The target is the type VI secretion system (T6SS) amidase effector protein 4 from Bacteroidota, or possibly one domain of it.

Target sequence: MLGEHEDGFRHILRAQELADWMHLHPEIFGNRLKLERKKYPKMDHKSFKNGKGIIFIKDGWSEGTDHIDVWNGMSLKGGNAFDYLGRGTEIWFWALI

Starting minibinder: MRFDESDLHSIPQTIVKVLKNQKVSEEELKKKIRDNLITLIEFIVEADEKERSDVALELLAEFIQLVKPVLRRSKRRRRRRR

Predicted structure:
Amino acid sequence: MLGEHEDGFRHILRAQELADWMHLHPEIFGNRLKLERKKYPKMDHKSFKNGKGIIFIKDGWSEGTDHIDVWNGMSLKGGNAFDYLGRGTEIWFWALI
Amino acid sequence: MRFDESDLHSIPQTIVKVLKNQKVSEEELKKKIRDNLITLIEFIVEADEKERSDVALELLAEFIQLVKPVLRRSKRRRRRRR
Repeated sequence: MLGEHEDGFRHILRAQELADWMHLHPEIFGNRLKLERKKYPKMDHKSFKNGKGIIFIKDGWSEGTDHIDVWNGMSLKGGNAFDYLGRGTEIWFWALI
Repeated sequence: MRFDESDLHSIPQTIVKVLKNQKVSEEELKKKIRDNLITLIEFIVEADEKERSDVALELLAEFIQLVKPVLRRSKRRRRRRR
């Protein structure tokens, strides 16, 4: 499921497909919170401090590569929250806990 | 709490194997899937070491992929009214 990104970061392959399926199943994941960078240009790791769950970052890396990760309220499991949550055109969040 | 490769293969596969054999309503099946997802996320959140982060994210992705056919199987049974 993981592929190497050109910059050496590892991302779950087909993260967009996974995120789309999660959005279609709110009975499992709850409702998606979608934040668009154009509307919230200053969003960062502090924007999600009120919950824990799953984060999806759209188009944050070269060639439109996406990222899906687990958020504990302070940090991401796989990525650096200060870097990653400043990336992309959209961030989707499911607050599961 | 630490992950290893045996945890990657055993946790989501064991959960889904149990879910596949449930004789419960679709609503109850969805609730069980959500409860196990929350437990898996809590497990991942509480793991102490970032060097295992690729294993943790693989667990999540594998769980989600494995539940898809369980939900399709449940919908087919309900449509047959049996």

All structures and outcomes here are computed, so each verdict reflects a predicted interface score, not a measured affinity.

## Positions 34 and 53

What happens when the binder has alanine in place of Arg34 and glutamate in place of Ser53? Computed binding goes down sharply. Arg34 hydrogen-bonded to the backbone of the target's Ile28, whereas alanine only touches neighbouring Phe29. Glu53 loses serine's contact with target Lys77, and the binder shifts. The starting sequence remains the working design.

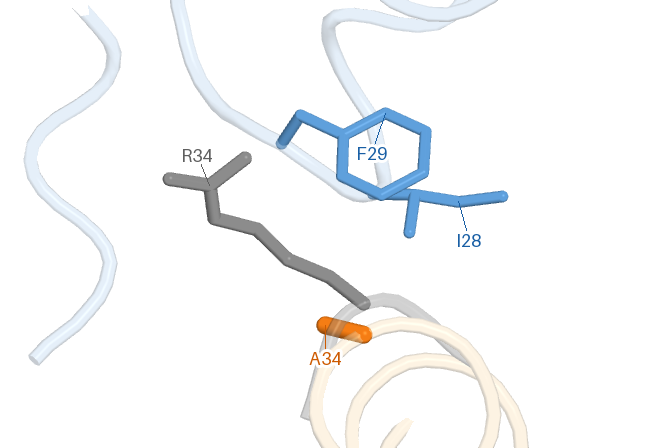
Alanine in place of Arg34 near Ile28 and Phe29, with old side chains gray, new ones orange and target residues blue. Here and below, any dashes link polar atoms that lie close in one sampled model; a bond that most other predictions lack is treated as absent in the text.

## Positions 34 and 64

How about lysine in place of Arg34, with leucine in place of Ile64? Predicted binding is essentially unchanged. Lysine still lies against target Ile28 without the hydrogen bond, suggesting that bond is dispensable. Leucine keeps the target's Leu18 and Phe29 but loses Trp21 and Met22. Neither replacement is kept.

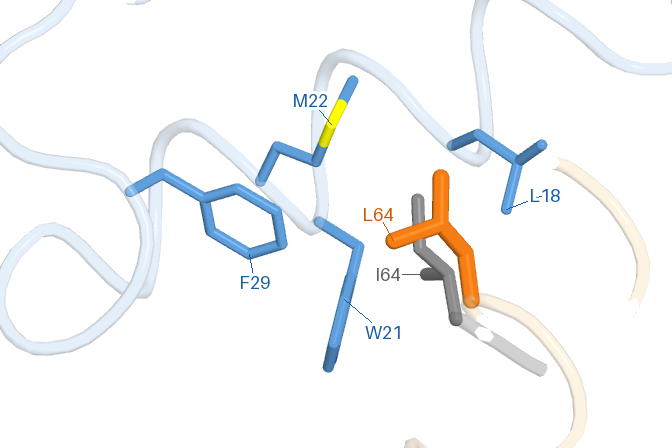
Leucine in place of Ile64, with target Leu18, Trp21, Met22 and Phe29.

## Positions 50 and 64

And arginine in place of Lys50, again with leucine in place of Ile64? The mutant scores about level and is set aside. Lys50 only grazed the target, and arginine finds no stable partner. Leucine reaches target Leu18, Met22 and Phe29, so this hydrophobic patch seems to accept either isomer.

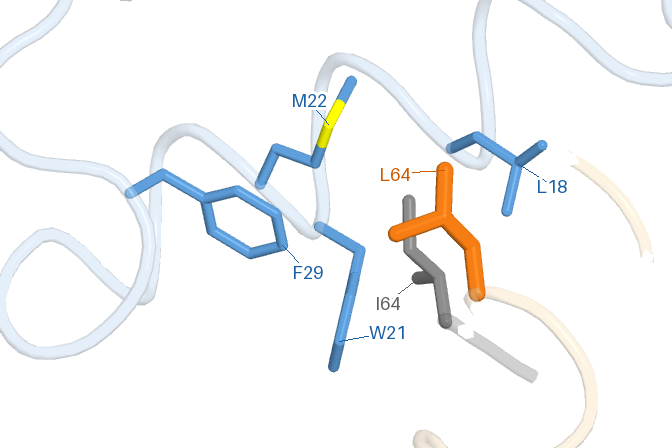
Leucine in place of Ile64 in this mutant, beside target Leu18, Trp21, Met22 and Phe29.

## Positions 68 and 71

What do aspartates in place of Lys68 and Leu71 do? Predicted binding is greatly reduced. Both original side chains rested on the target's Trp21, and short, charged aspartate is probably a poor cover for that ring. The binder adopts a different pose, with Asp68 against target Ile68 and Asp71 lacking a steady partner.

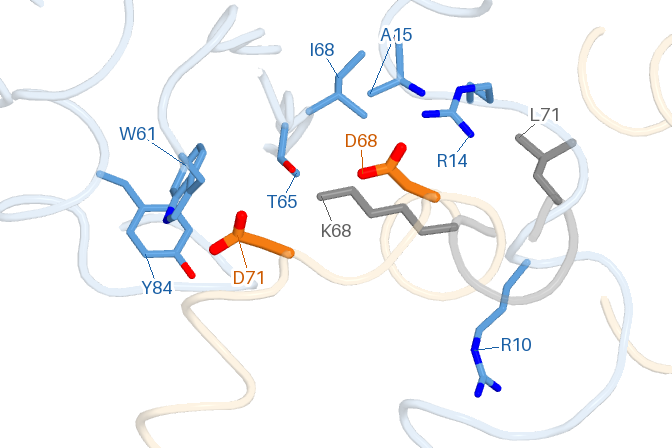
Aspartates in place of Lys68 and Leu71, with target residues including Arg10, Arg14, Trp61 and Ile68.

## Positions 65 and 71

What follows from leucine in place of Gln65 and alanine in place of Leu71? The mutant is far inferior by the score. Gln65 only brushed target Leu18, while Leu71 leaned on Trp21. Shortening Leu71 may remove useful packing, but the mutant has no reliably predicted placement from which to judge.

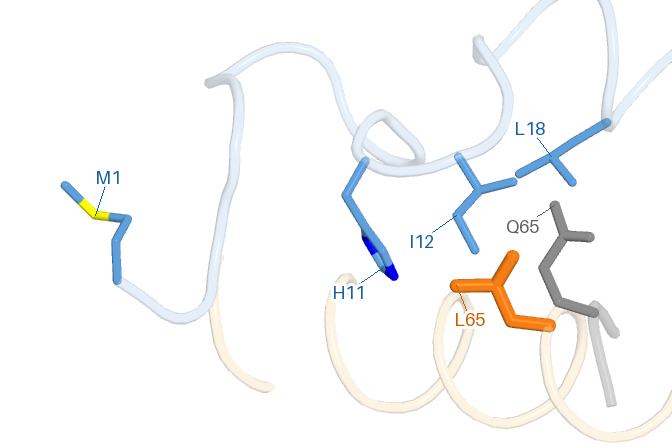
Leucine in place of Gln65, with target Met1, His11, Ile12 and Leu18.

## Positions 41 and 45

How does the binder fare with valine in place of Ile41 and isoleucine in place of Val45? Computed binding goes up. Valine trades the target's Ile54, Val70 and Ile97 for Leu96. Isoleucine keeps target Asn72 and adds Lys52 and Val70. Moving bulk one turn along the helix may fit the surface better, though neither replacement is tested alone. This mutant becomes the working design.

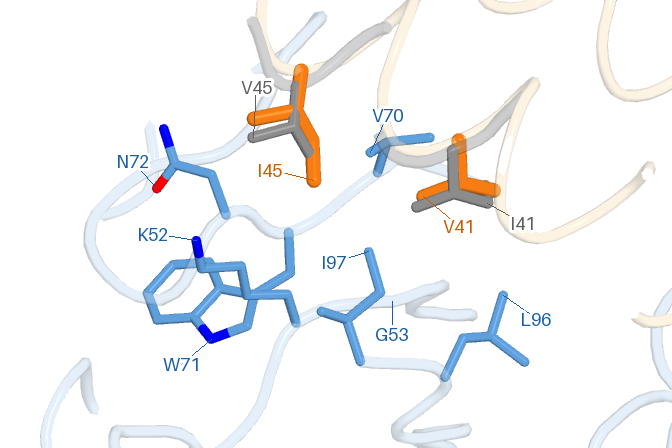
Valine in place of Ile41 and isoleucine in place of Val45, with target residues including Lys52, Val70, Asn72 and Leu96.

## Positions 61 and 65

What about histidine in place of Ala61 and alanine in place of Gln65? Predicted binding is reduced. Histidine meets the target's Leu18 and Ile68, where alanine touched Ile12. Gln65 had settled against Leu18, which Ala65 scarcely reaches. Either the added bulk or the lost packing could be responsible.

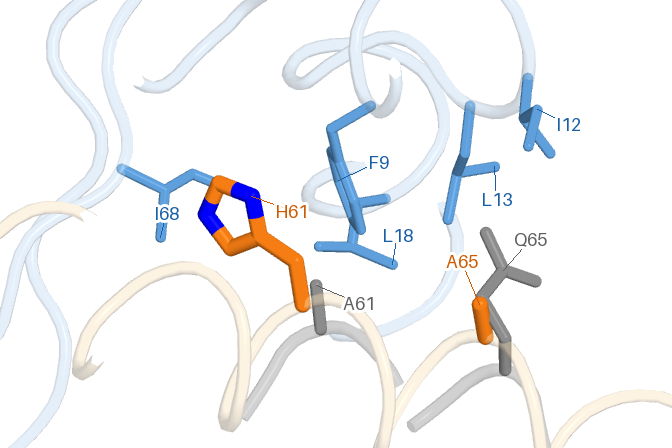
Histidine in place of Ala61 and alanine in place of Gln65, near target Ile12, Leu18 and Ile68.

## Positions 42 and 44

What comes of serine in place of Glu42 and phenylalanine in place of Ile44? The mutant is inferior by the score. Serine nearly loses glutamate's contact with target Ile97. Phenylalanine retains the backbone hydrogen bond to target Lys77 but not isoleucine's packing on Val70 and Lys77, perhaps because a flat ring fits poorly there.

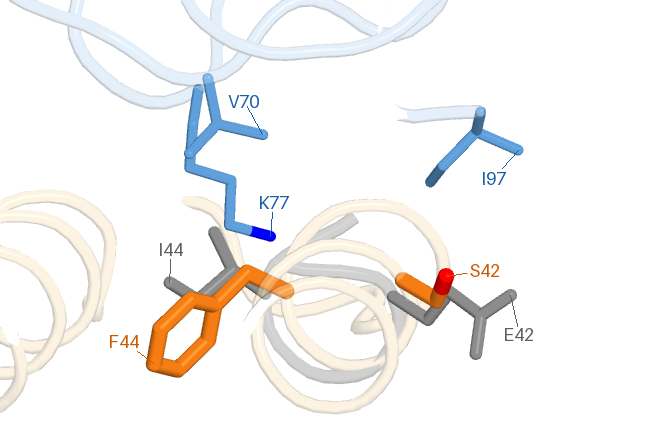
Phenylalanine in place of Ile44 and serine in place of Glu42, with target Val70, Lys77 and Ile97.

## Positions 42 and 64

Where do glutamine in place of Glu42 and glutamate in place of Ile64 lead? Computed binding goes down steeply. Ile64 nestled among the target's Leu18, Trp21, Met22 and Phe29. In the shifted pose, glutamate sits near target Glu17, a like charge, and Gln42 leaves target Ile97. Charging a hydrophobic anchor is the likelier cause.

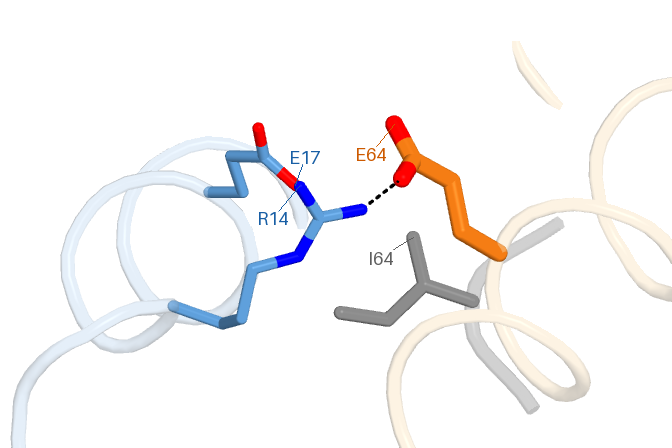
Glutamate in place of Ile64, near target Arg14 and Glu17.

## Positions 37 and 44

What is the effect of phenylalanine in place of Leu37 and proline in place of Ile44? Predicted binding is much reduced, and no dependable pose emerges. Leu37 fitted against target Phe29 and Leu96, where a ring might crowd. Proline tends to disrupt helices and could dislodge position 44 from target Val70 and Lys77.

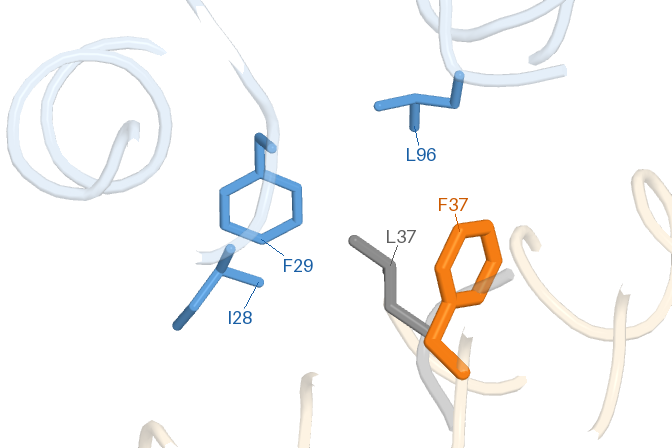
Phenylalanine in place of Leu37, with target Ile28, Phe29 and Leu96.

## Positions 47 and 58

What do leucines in place of Ala47 and Glu58 bring? Computed binding holds roughly steady. Position 47 keeps its backbone hydrogen bond to target Lys77, which needs no particular side chain. Leu58 reaches the target's Met1 and Leu2, where glutamate had no stable contact, but this brings no clear gain. The working design stays.

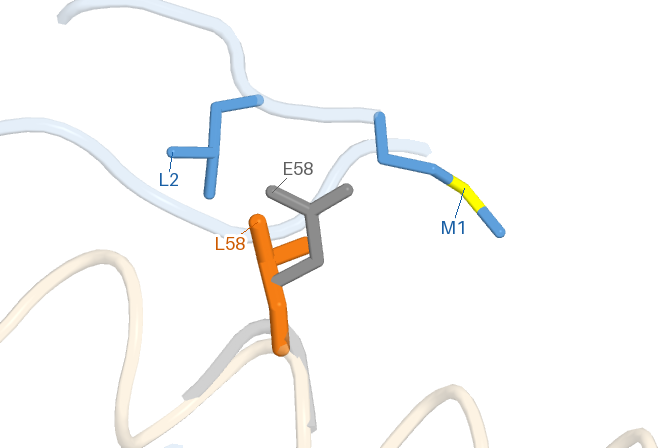
Leucine in place of Glu58, beside target Met1 and Leu2.

## Positions 58 and 68

How do phenylalanine in place of Glu58 and tryptophan in place of Lys68 perform? Computed binding goes down. Phenylalanine, like glutamate, finds no lasting partner, and tryptophan rests on target Trp21 as lysine did. Binder Ala56 loses target Lys77, but the contacts offer no clear explanation.

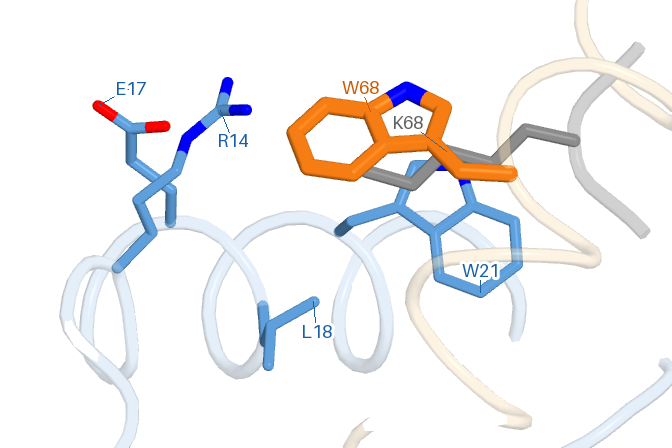
Tryptophan in place of Lys68, with target Arg14, Glu17, Leu18 and Trp21.

## Positions 34 and 57

What results from leucine in place of Arg34 and isoleucine in place of Leu57? The mutant is markedly inferior by the score, and its pose shifts. Leu34 touches target Ile28 without a hydrogen bond, a loss tolerated earlier with lysine. Ile57 keeps target Ile12 but loses Asp69 and Val70, so the position of the side chain's branch may matter.

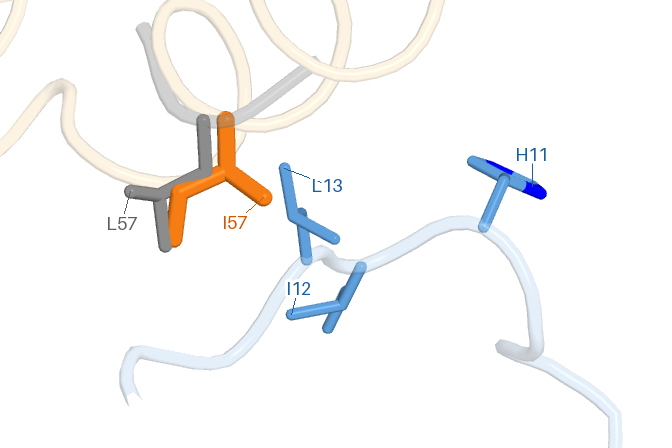
Isoleucine in place of Leu57, near target His11, Ile12 and Leu13.

## Positions 56 and 68

What happens with serine in place of Ala56 and valine in place of Lys68? Predicted binding is improved. Valine preserves the contact with target Trp21 using a compact, uncharged side chain. Serine has less contact with target Lys77 than alanine did, and the binder rearranges around that lysine: Asp48 packs against it, and a backbone hydrogen bond from Val55 replaces those from Ile44 and Ala47. Either replacement could account for the gain, and both enter the working design.

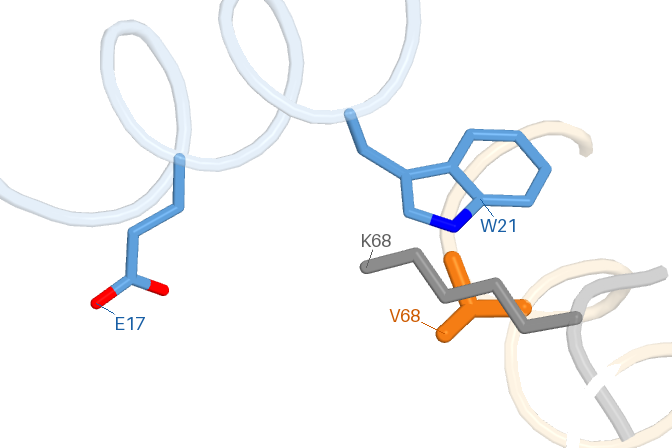
Valine in place of Lys68, beside target Glu17 and Trp21.

## Positions 29 and 33

How about lysine in place of Leu29 and leucine in place of Ile33? Computed binding goes down a long way. Position 29 has no steady target contact either way. Leu33 keeps target Ile28 and adds Trp21, but the binder shifts, and its Val41, Leu57 and Leu60 lose their former partners. Lys29 might disturb the binder's own fold, though the contacts cannot show that.

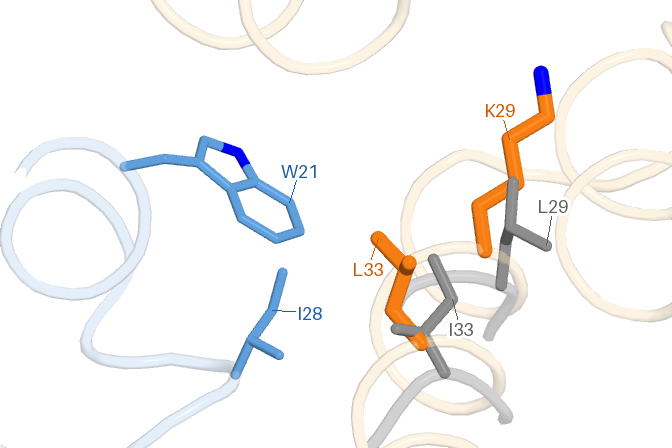
Leucine in place of Ile33 and lysine in place of Leu29, with target Trp21 and Ile28.

## Positions 30 and 61

What do tryptophan in place of Lys30 and glutamine in place of Ala61 do? Predicted binding is severely reduced. Lys30's salt bridge with target Glu27 disappears, and tryptophan lies against the target's Trp21 and Ile28 in a shifted pose. Gln61 only skims target Leu13 and Ile68. The lost charge pair and the extra bulk may both contribute.

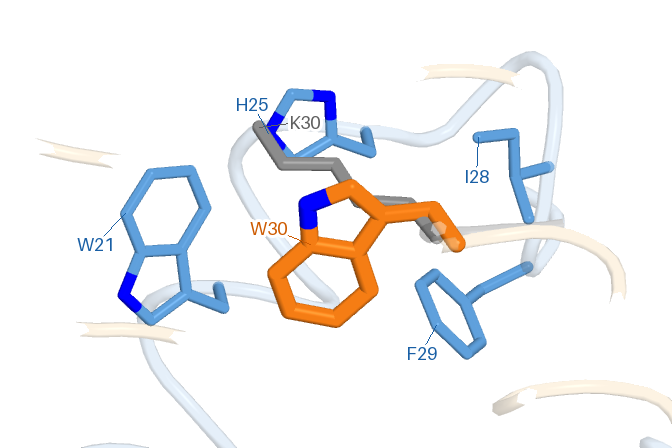
Tryptophan in place of Lys30, with target Trp21, His25, Ile28 and Phe29.

## What the target asks for

The best design carries Val41, Ile45, Ser56 and Val68. It is superior to the start by the score, with a confidently predicted interface.

Final sequence: MRFDESDLHSIPQTIVKVLKNQKVSEEELKKKIRDNLITLVEFIIEADEKERSDVSLELLAEFIQLVVPVLRRSKRRRRRRR

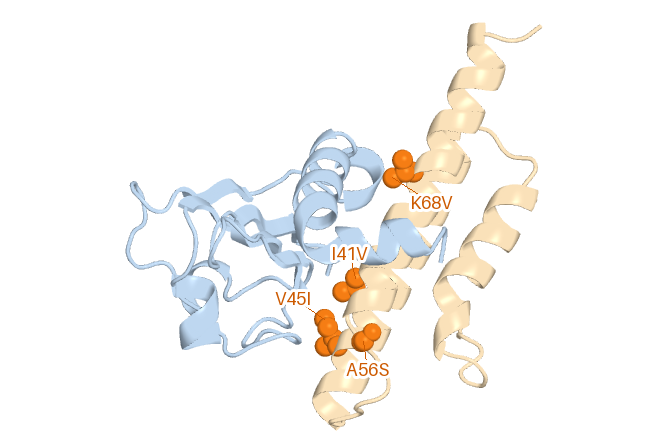
The final complex, with the target pale blue, the binder pale orange and the replaced side chains as orange spheres.

The predictions favor aliphatic side chains over the target's hydrophobic surfaces. Binder position 64 takes isoleucine or leucine against the patch around Leu18 and Phe29, while binder Val67, Val68 and Leu71 cover target Trp21. Binder Leu37 and Val41 meet target Leu96, and Ile44, Ile45 and Leu57 gather around target Val70.

Polar contacts complete the modelled interface. Binder Lys30, Asp48 and Glu58 form salt bridges with target Glu27, Lys77 and Arg10, respectively, although position 58 tolerated leucine earlier. Position 34 accepts arginine or lysine beside target Ile28.

The predictions disfavor acidic residues at binder positions 64, 68 and 71, proline at 44, larger residues at 61, and aromatic rings at 30, 37, 44 and 68. Because every mutant carries paired replacements, each of these warnings is an inference.